The target was a transcription regulator PadR N-terminal domain-containing protein.

Target sequence: MKGTHLGEFEELVLLTIASLVNNAYSVAICDELSKHAERTVKLGVVHAVLNRLEEKGLAKSELGEATATRGGKRKRFYVPTGAGKASLVRAKEIRDQLWQKIPNLTLKQI

Starting nanobody (numbered sequentially, not by an antibody scheme): DVQLQASGGGSVQAGGSLRLSCVASQNLLIFYFLGWYRQVPGSQRERVALIVGYNPQYAGSVEGRFTISRDNAKNSIYLQMNNLKPEDSAVYYCRAANDDDYWGQGTQVTVSS

Predicted structure:
Amino acid sequence: MKGTHLGEFEELVLLTIASLVNNAYSVAICDELSKHAERTVKLGVVHAVLNRLEEKGLAKSELGEATATRGGKRKRFYVPTGAGKASLVRAKEIRDQLWQKIPNLTLKQI
Amino acid sequence: DVQLQASGGGSVQAGGSLRLSCVASQNLLIFYFLGWYRQVPGSQRERVALIVGYNPQYAGSVEGRFTISRDNAKNSIYLQMNNLKPEDSAVYYCRAANDDDYWGQGTQVTVSS
Repeated sequence: MKGTHLGEFEELVLLTIASLVNNAYSVAICDELSKHAERTVKLGVVHAVLNRLEEKGLAKSELGEATATRGGKRKRFYVPTGAGKASLVRAKEIRDQLWQKIPNLTLKQI
Repeated sequence: DVQLQASGGGSVQAGGSLRLSCVASQNLLIFYFLGWYRQVPGSQRERVALIVGYNPQYAGSVEGRFTISRDNAKNSIYLQMNNLKPEDSAVYYCRAANDDDYWGQGTQVTVSS
């Protein structure tokens, strides 16, 4: 679907969902984002983004089963949809095209 | 169009085993969630097993007795049911979900005491 806007943070959340294959629930997504973003990401913000991604049809979720682990709470697992995957691929393609135009000398100090 | 064909139900005495099969008309890799549900007349359909990708999960009432699995080469989802109890008697439905939900037609499991 052309025109489905994917904000910068929404893209990071969706990438994190894709990277946590089979295990993308809100706490795990929050923890993974916090590690890679080198900052604290609040769970409430992650929940809001996850809701928006589902509303936009870029992610889909399913409530899991209670586990024997402490707490016994059910986890809601997220996966990217076909549209979500397409949005991620397109965003990467745009970045790759722009990265290709940067001279090597400019990037050596990063 | 996706079709799911469930089979393998039958009658068994308590303590017995059955293996349910569900054949999809499409490659299983197109689905995000795979599951088995059951329904007793007059009650809501309840999930007994779920696979998210390759990560199986079970309702507490069947954990340790039931095993869900998938065979991508055969486009098939299985439910191995061991140590069956009379309360496991139900119509069992397979589910495969991507952006849409697809359901099998159901297969009856009857467990006698």

All structures and binding outcomes described here came from computation, not from experiment.

The first design made the replacement A59F in the nanobody's CDR2, where the alanine only grazed target E65. It scored far below the starting sequence, which remained the current lead. The variant could not be placed on the target with confidence. A phenyl ring may have been too bulky for this site, but the alanine's slight contact did not explain so large a loss.

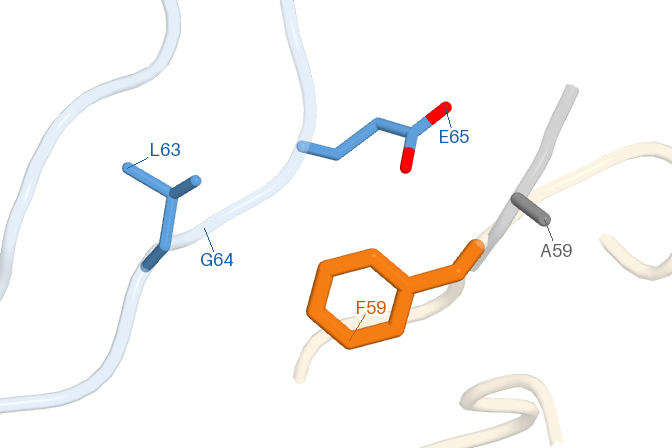
A59F near target L63, G64 and E65, with the old side chain in gray, the new one in orange and target residues in blue. The close-ups each come from a single predicted structure, whose polar contacts are dashed; the text counts only contacts that most of the models share.

F33W in CDR1 was combined with G53N in CDR2. Binder F33 had rested against target K60, S61, E62 and V79, whereas G53 scarcely reached target N22. The pair was predicted to be highly damaging and was dropped. No reliable complex emerged. The larger indole may not have fitted against the target's strands, although its effect could not be separated from that of the asparagine.

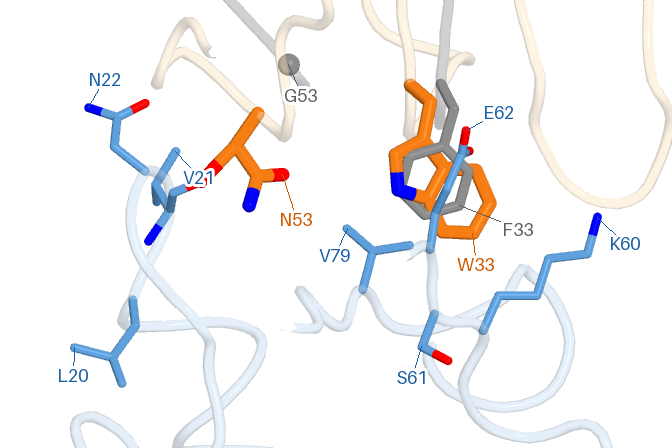
F33W and G53N with target V21, N22, K60, S61, E62 and V79.

The next design paired G53Y, at the glycine beside target N22, with N98D in CDR3, where the asparagine's backbone hydrogen-bonded to target K60. It came out ahead in the prediction and became the current lead. Y53 lay against target V21, N22 and V79, and D98 kept the backbone bond. Binder D99 gained a hydrogen bond to the backbone of target G82, while binder Y32 lost its packing with target K60 and T81. The new ring plausibly helped by covering two valines that glycine could not reach, but neither replacement was tested alone.

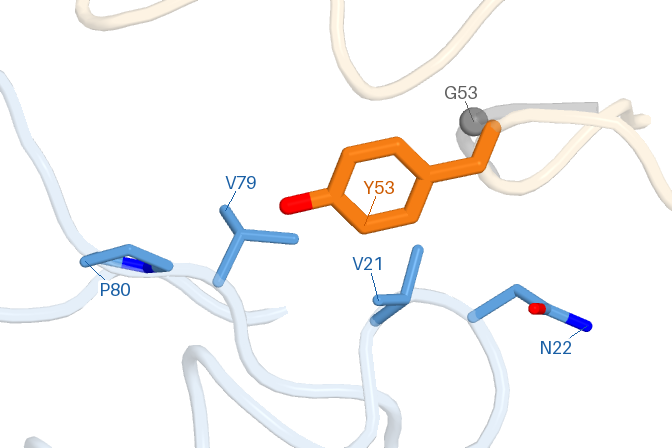
G53Y with target V21, N22, V79 and P80.

Y53F removed the hydroxyl from the ring facing target V21, N22 and V79. It came with Q57E, at a CDR2 glutamine that leaned on target E65 and hydrogen-bonded to its backbone. By the model, this design was far less likely to bind, and the current lead stood. Its binding mode was uncertain. Glutamate lacks the amide's hydrogen-bond donor and would bring a negative charge close to target E65, though the missing hydroxyl may also have mattered.

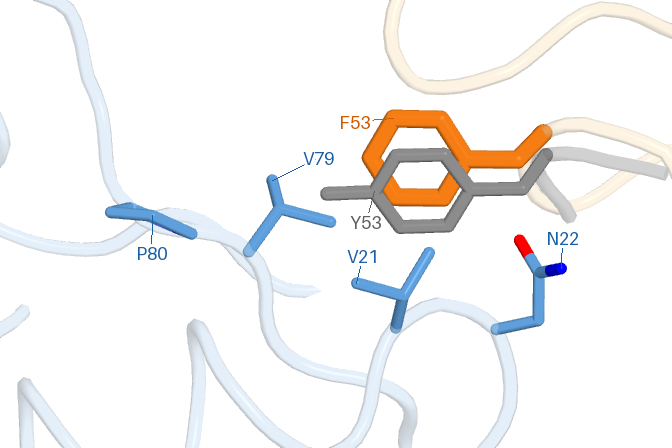
Y53F beside target V21, N22, V79 and P80.

D99M altered a CDR3 aspartate that touched target T81, hydrogen-bonded to the backbone of target G82 and used its own backbone to bond with target K60. This single replacement was predicted to weaken binding greatly and was not kept. The model found no convincing placement. Target G82 lies at the start of a helix, where exposed backbone NH groups often favor a short, negatively charged acceptor, a role that methionine probably could not fill.

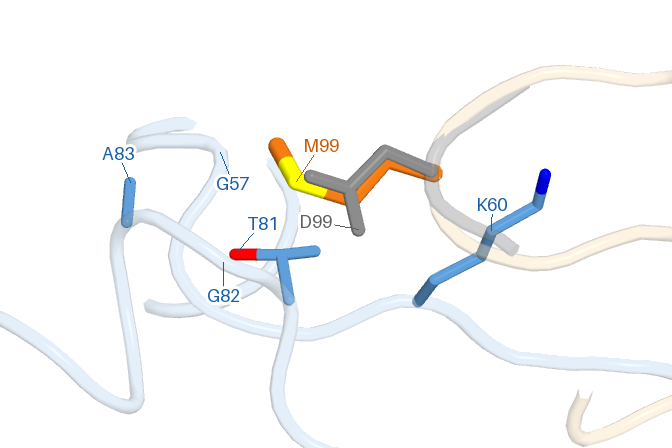
D99M laid onto the earlier design's pose, with target K60, T81, G82 and A83.

At the adjacent binder position, D100R reversed the charge of a residue in only marginal contact with target K60. The design scored below the current lead and was set aside. R100 was just as peripheral, but binder D99 lost its backbone bond to target K60, and binder Q57 lost contact with target F77. A positive charge near the lysine may have been unfavorable, or the loop may have shifted without the aspartate.

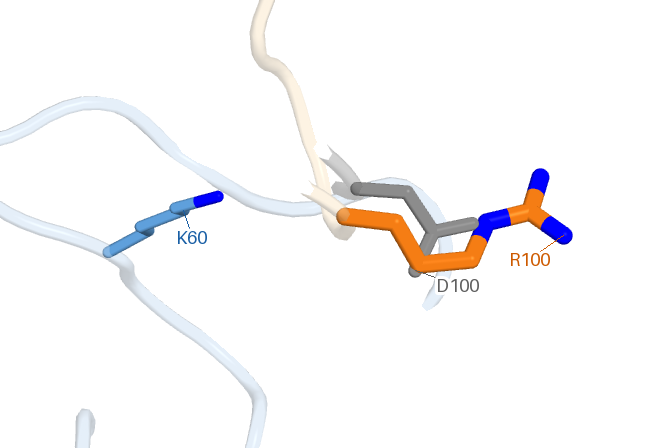
D100R near target K60.

A97S and D100Y changed two CDR3 residues that each brushed target K60. Together they came out behind in the prediction, and neither was carried forward. S97 formed a hydrogen bond to that lysine and Y100 stayed at the margin, while the backbone bond from binder D99 to the lysine disappeared. Both designs that replaced D100 lost this bond, suggesting that the aspartate helped to position the loop.

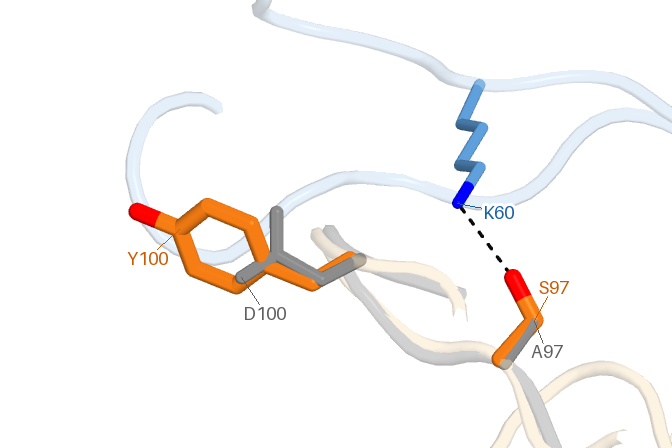
A97S and D100Y around target K60.

Y58H exchanged a CDR2 tyrosine that made only glancing contact with target E65. The replacement was predicted to be advantageous and joined G53Y and N98D in the current lead. H58 touched the glutamate just as lightly, and no other interaction changed, so the contacts did not explain the gain.

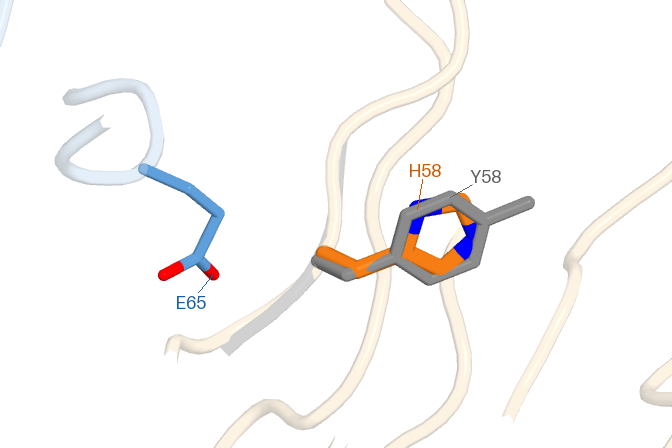
Y58H near target E65.

Y32H in CDR1 was made together with N55D in CDR2. In the current lead, Y32 contacted target V79 and hydrogen-bonded to target K85 and the backbone of target P80, while N55 sat against target N22. The design scored above the current lead and took its place. H32 kept the V79 contact and both packed against and hydrogen-bonded to target K85, and D55 stayed on target N22. The backbone of binder I30 also bonded to target K85, and binder F33 gained contacts with target K60 and F77. In exchange, binder L50 lost target E62, and binder D99 lost target K60 and T81. The smaller ring may have let CDR1 settle more closely, but the benefit could have come from either replacement.

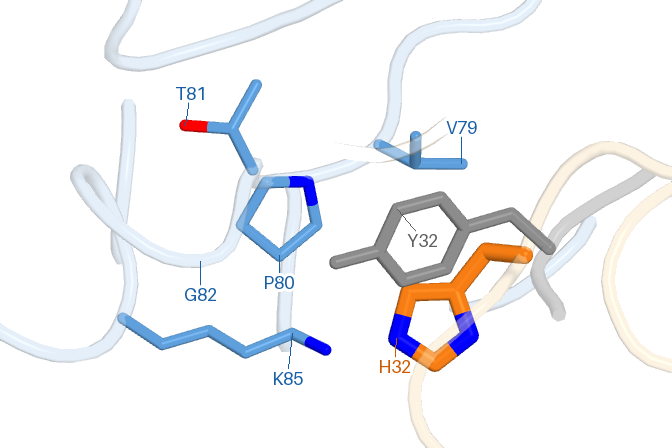
Y32H with target V79, P80, T81, G82 and K85.

Y53P and D98G replaced the tyrosine covering target V21, N22 and V79 and an aspartate that by then hydrogen-bonded to the backbone of target G82. The prediction put this design far behind, leaving the current lead unchanged. P53 reached only target V21, and G98 merely skimmed target K60. Binder F31 picked up target A18, V79 and P80, but binder I30 and H32 lost their hydrogen bonds to target K85, and H32 left target V79. Beyond removing side-chain contacts, proline and glycine may have reshaped their loops.

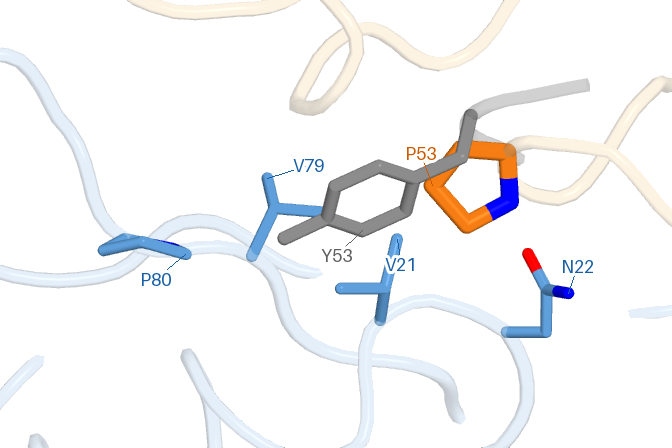
Y53P with target V21, N22, V79 and P80.

F33E was tested alone, at a ring that now spanned target K60, S61, E62, F77 and V79. It was predicted to be severely damaging and was discarded. No dependable pose was obtained. The likely cause was the loss of a broad nonpolar contact, compounded by placing a carboxylate near target E62.

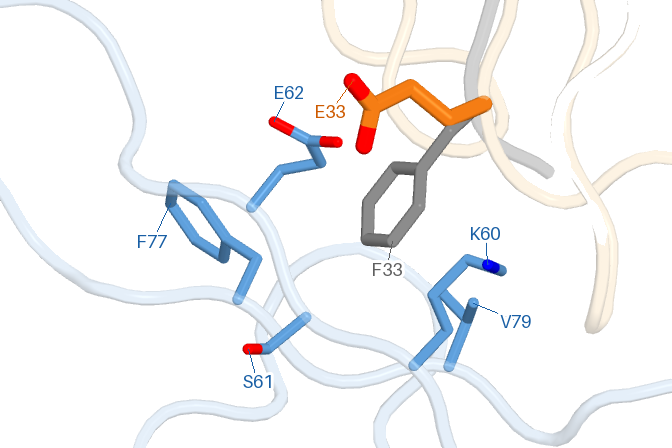
F33E laid onto the earlier design's pose, with target K60, S61, E62, F77 and V79.

Another design replaced the same ring through F33P and added V52H, at a CDR2 valine nestled against target N22 and F77. It scored far below the current lead, and both original residues were retained. The model could not settle on a complex. Proline would cover less of the target's strands and restrict the binder's backbone, while histidine would add bulk and polarity beside target F77. Either could have been responsible.

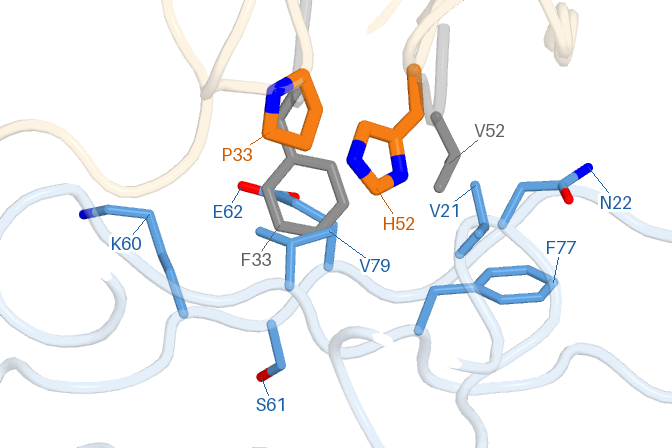
F33P and V52H laid onto the earlier design's pose, with target N22, K60, E62, F77 and V79.

F33Y added a hydroxyl to the ring lying across the target's strands, and Y53E put an acid in place of the tyrosine on target V21, N22 and V79. The combination was much less likely to bind, by the model, and was not adopted. Its position on the target was unresolved. Glutamate was probably a poor partner for the two valines, so this design could not show whether tyrosine alone was acceptable at binder position 33.

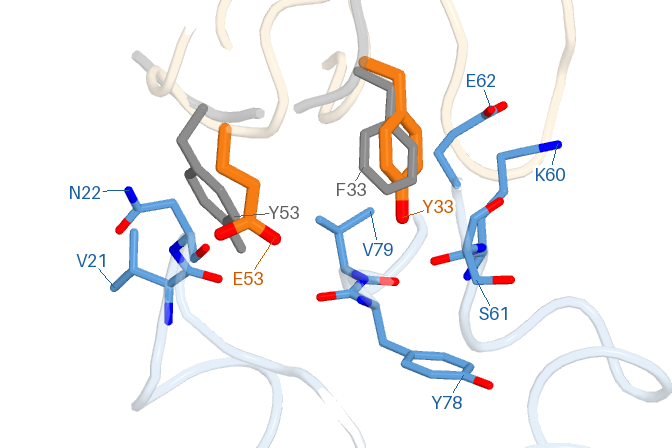
F33Y and Y53E laid onto the earlier design's pose, with target V21, N22, K60, E62 and V79.

Y53E, at the same valine-facing site, was then paired with D99T. Binder D99 lay against target G82 and hydrogen-bonded to the backbones of target G82 and A83. These replacements were predicted to weaken binding sharply, and the current lead was kept. Again there was no trustworthy pose. Threonine, neutral and branched, may have suited the helix end less well than aspartate, adding to any cost of losing the aromatic ring.

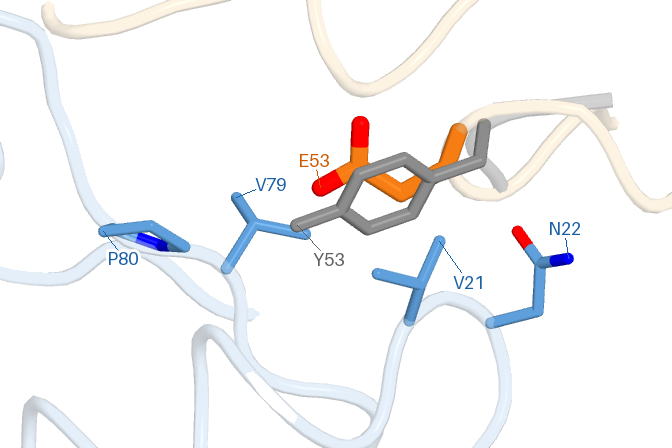
Y53E with target V21, N22, V79 and P80.

Y53H introduced a smaller ring where tyrosine met target V21, N22 and V79, while Q57G removed the side chain that lay along target E65 and bonded to its backbone. The design fell far behind in the prediction and went no further. H53 retained only target V21, and G57 made no consistent contact. Binder I30 and H32 lost their hold on target K85, although H32 bonded to the backbone of target P80. Binder R47 gained a bond to the backbone of target G64 but approached the like-charged target R74. Reduced CDR2 packing may have let the whole interface slip.

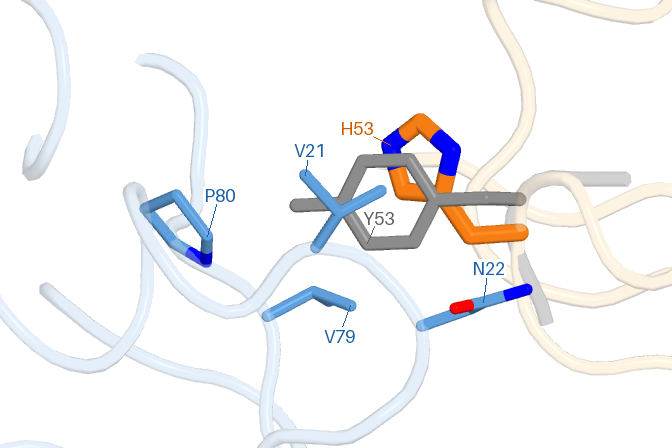
Y53H with target V21, N22, V79 and P80.

Y53F, at the ring on target V21, N22 and V79, was combined with D55N, which restored the starting residue at a site touching target N22. This design scored far below the current lead and was not retained. F53 preserved the tyrosine's packing partners, but N55 hardly reached target N22, and binder I30 and H32 lost target K85. Binder L50 and D99 regained target E62 and T81, respectively, while binder R95 came near the like-charged target K60. Because earlier leads had carried N55, and both designs with F53 fared poorly, the hydroxyl may have mattered, although it was never removed alone.

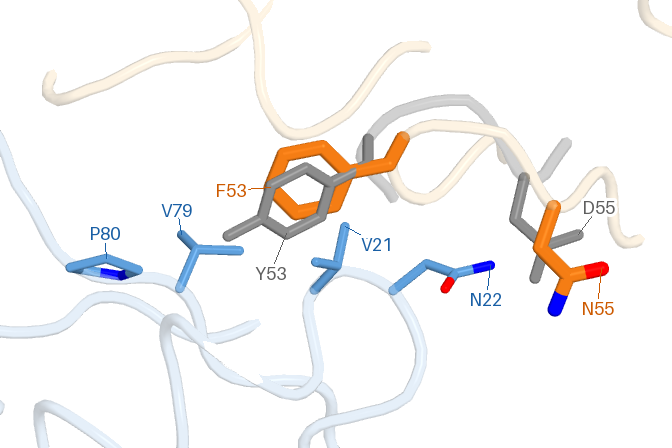
Y53F and D55N with target V21, N22, V79 and P80.

H32F and Q57S changed the histidine that contacted target V79 and hydrogen-bonded to target K85, and the glutamine that engaged target E65. They were predicted to be strongly damaging, and neither was kept. The complex could not be modelled with confidence. Phenylalanine's side chain cannot make the histidine's hydrogen bond, and serine was probably too short to reach the target backbone.

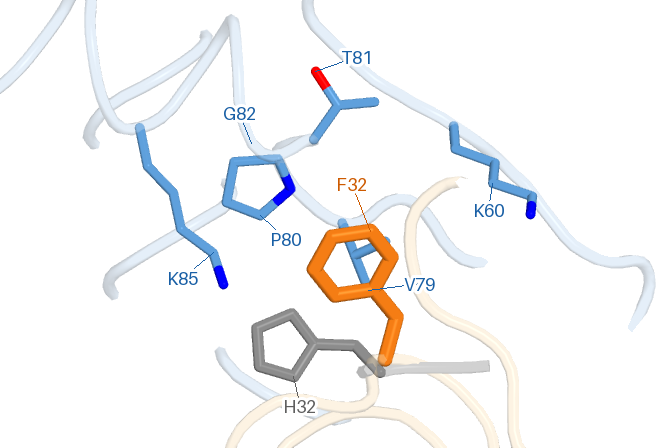
H32F with target V79, P80, T81, G82 and K85.

The best design overall carried Y32H, G53Y, N55D, Y58H and N98D. It scored far above the starting nanobody, and its interface was predicted with confidence.

Final sequence: DVQLQASGGGSVQAGGSLRLSCVASQNLLIFHFLGWYRQVPGSQRERVALIVYYDPQHAGSVEGRFTISRDNAKNSIYLQMNNLKPEDSAVYYCRAADDDDYWGQGTQVTVSS

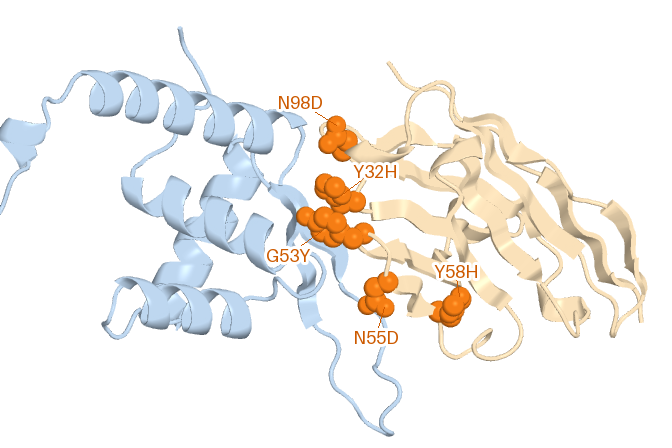
The final complex, with the target in pale blue, the binder in pale orange and side chains that differ from the start as orange spheres.

The predictions favored a binder with an aromatic and nonpolar center. Binder F33 lay across target K60, S61, E62, F77 and V79, binder V52 met target N22 and F77, and binder Y53 covered target V21, N22 and V79. Complementary charges surrounded this center: binder R47 paired with target E62 and E65, binder R95 with target E62, and binder D101 with target K60. These charged positions were never varied, so their value was inferred from the modelled structure alone.

At the edges, the model favored polar groups of suitable reach. These were binder H32 and the I30 backbone at target K85, binder Q57 at the backbone of target E65, binder D55 beside target N22, and the binder aspartates D98 and D99 at the helix beginning with target G82 and A83. Histidine was also preferred to tyrosine at binder position 58, for no evident structural reason.

The clearest changes to avoid, each tested alone, were glutamate at binder position 33, phenylalanine at 59, methionine at 99 and, less severely, arginine at 100. Paired replacements further argued against disturbing F33, Y53 or Q57, since every such design was predicted to bind far more weakly, even when the new side chain closely resembled the old.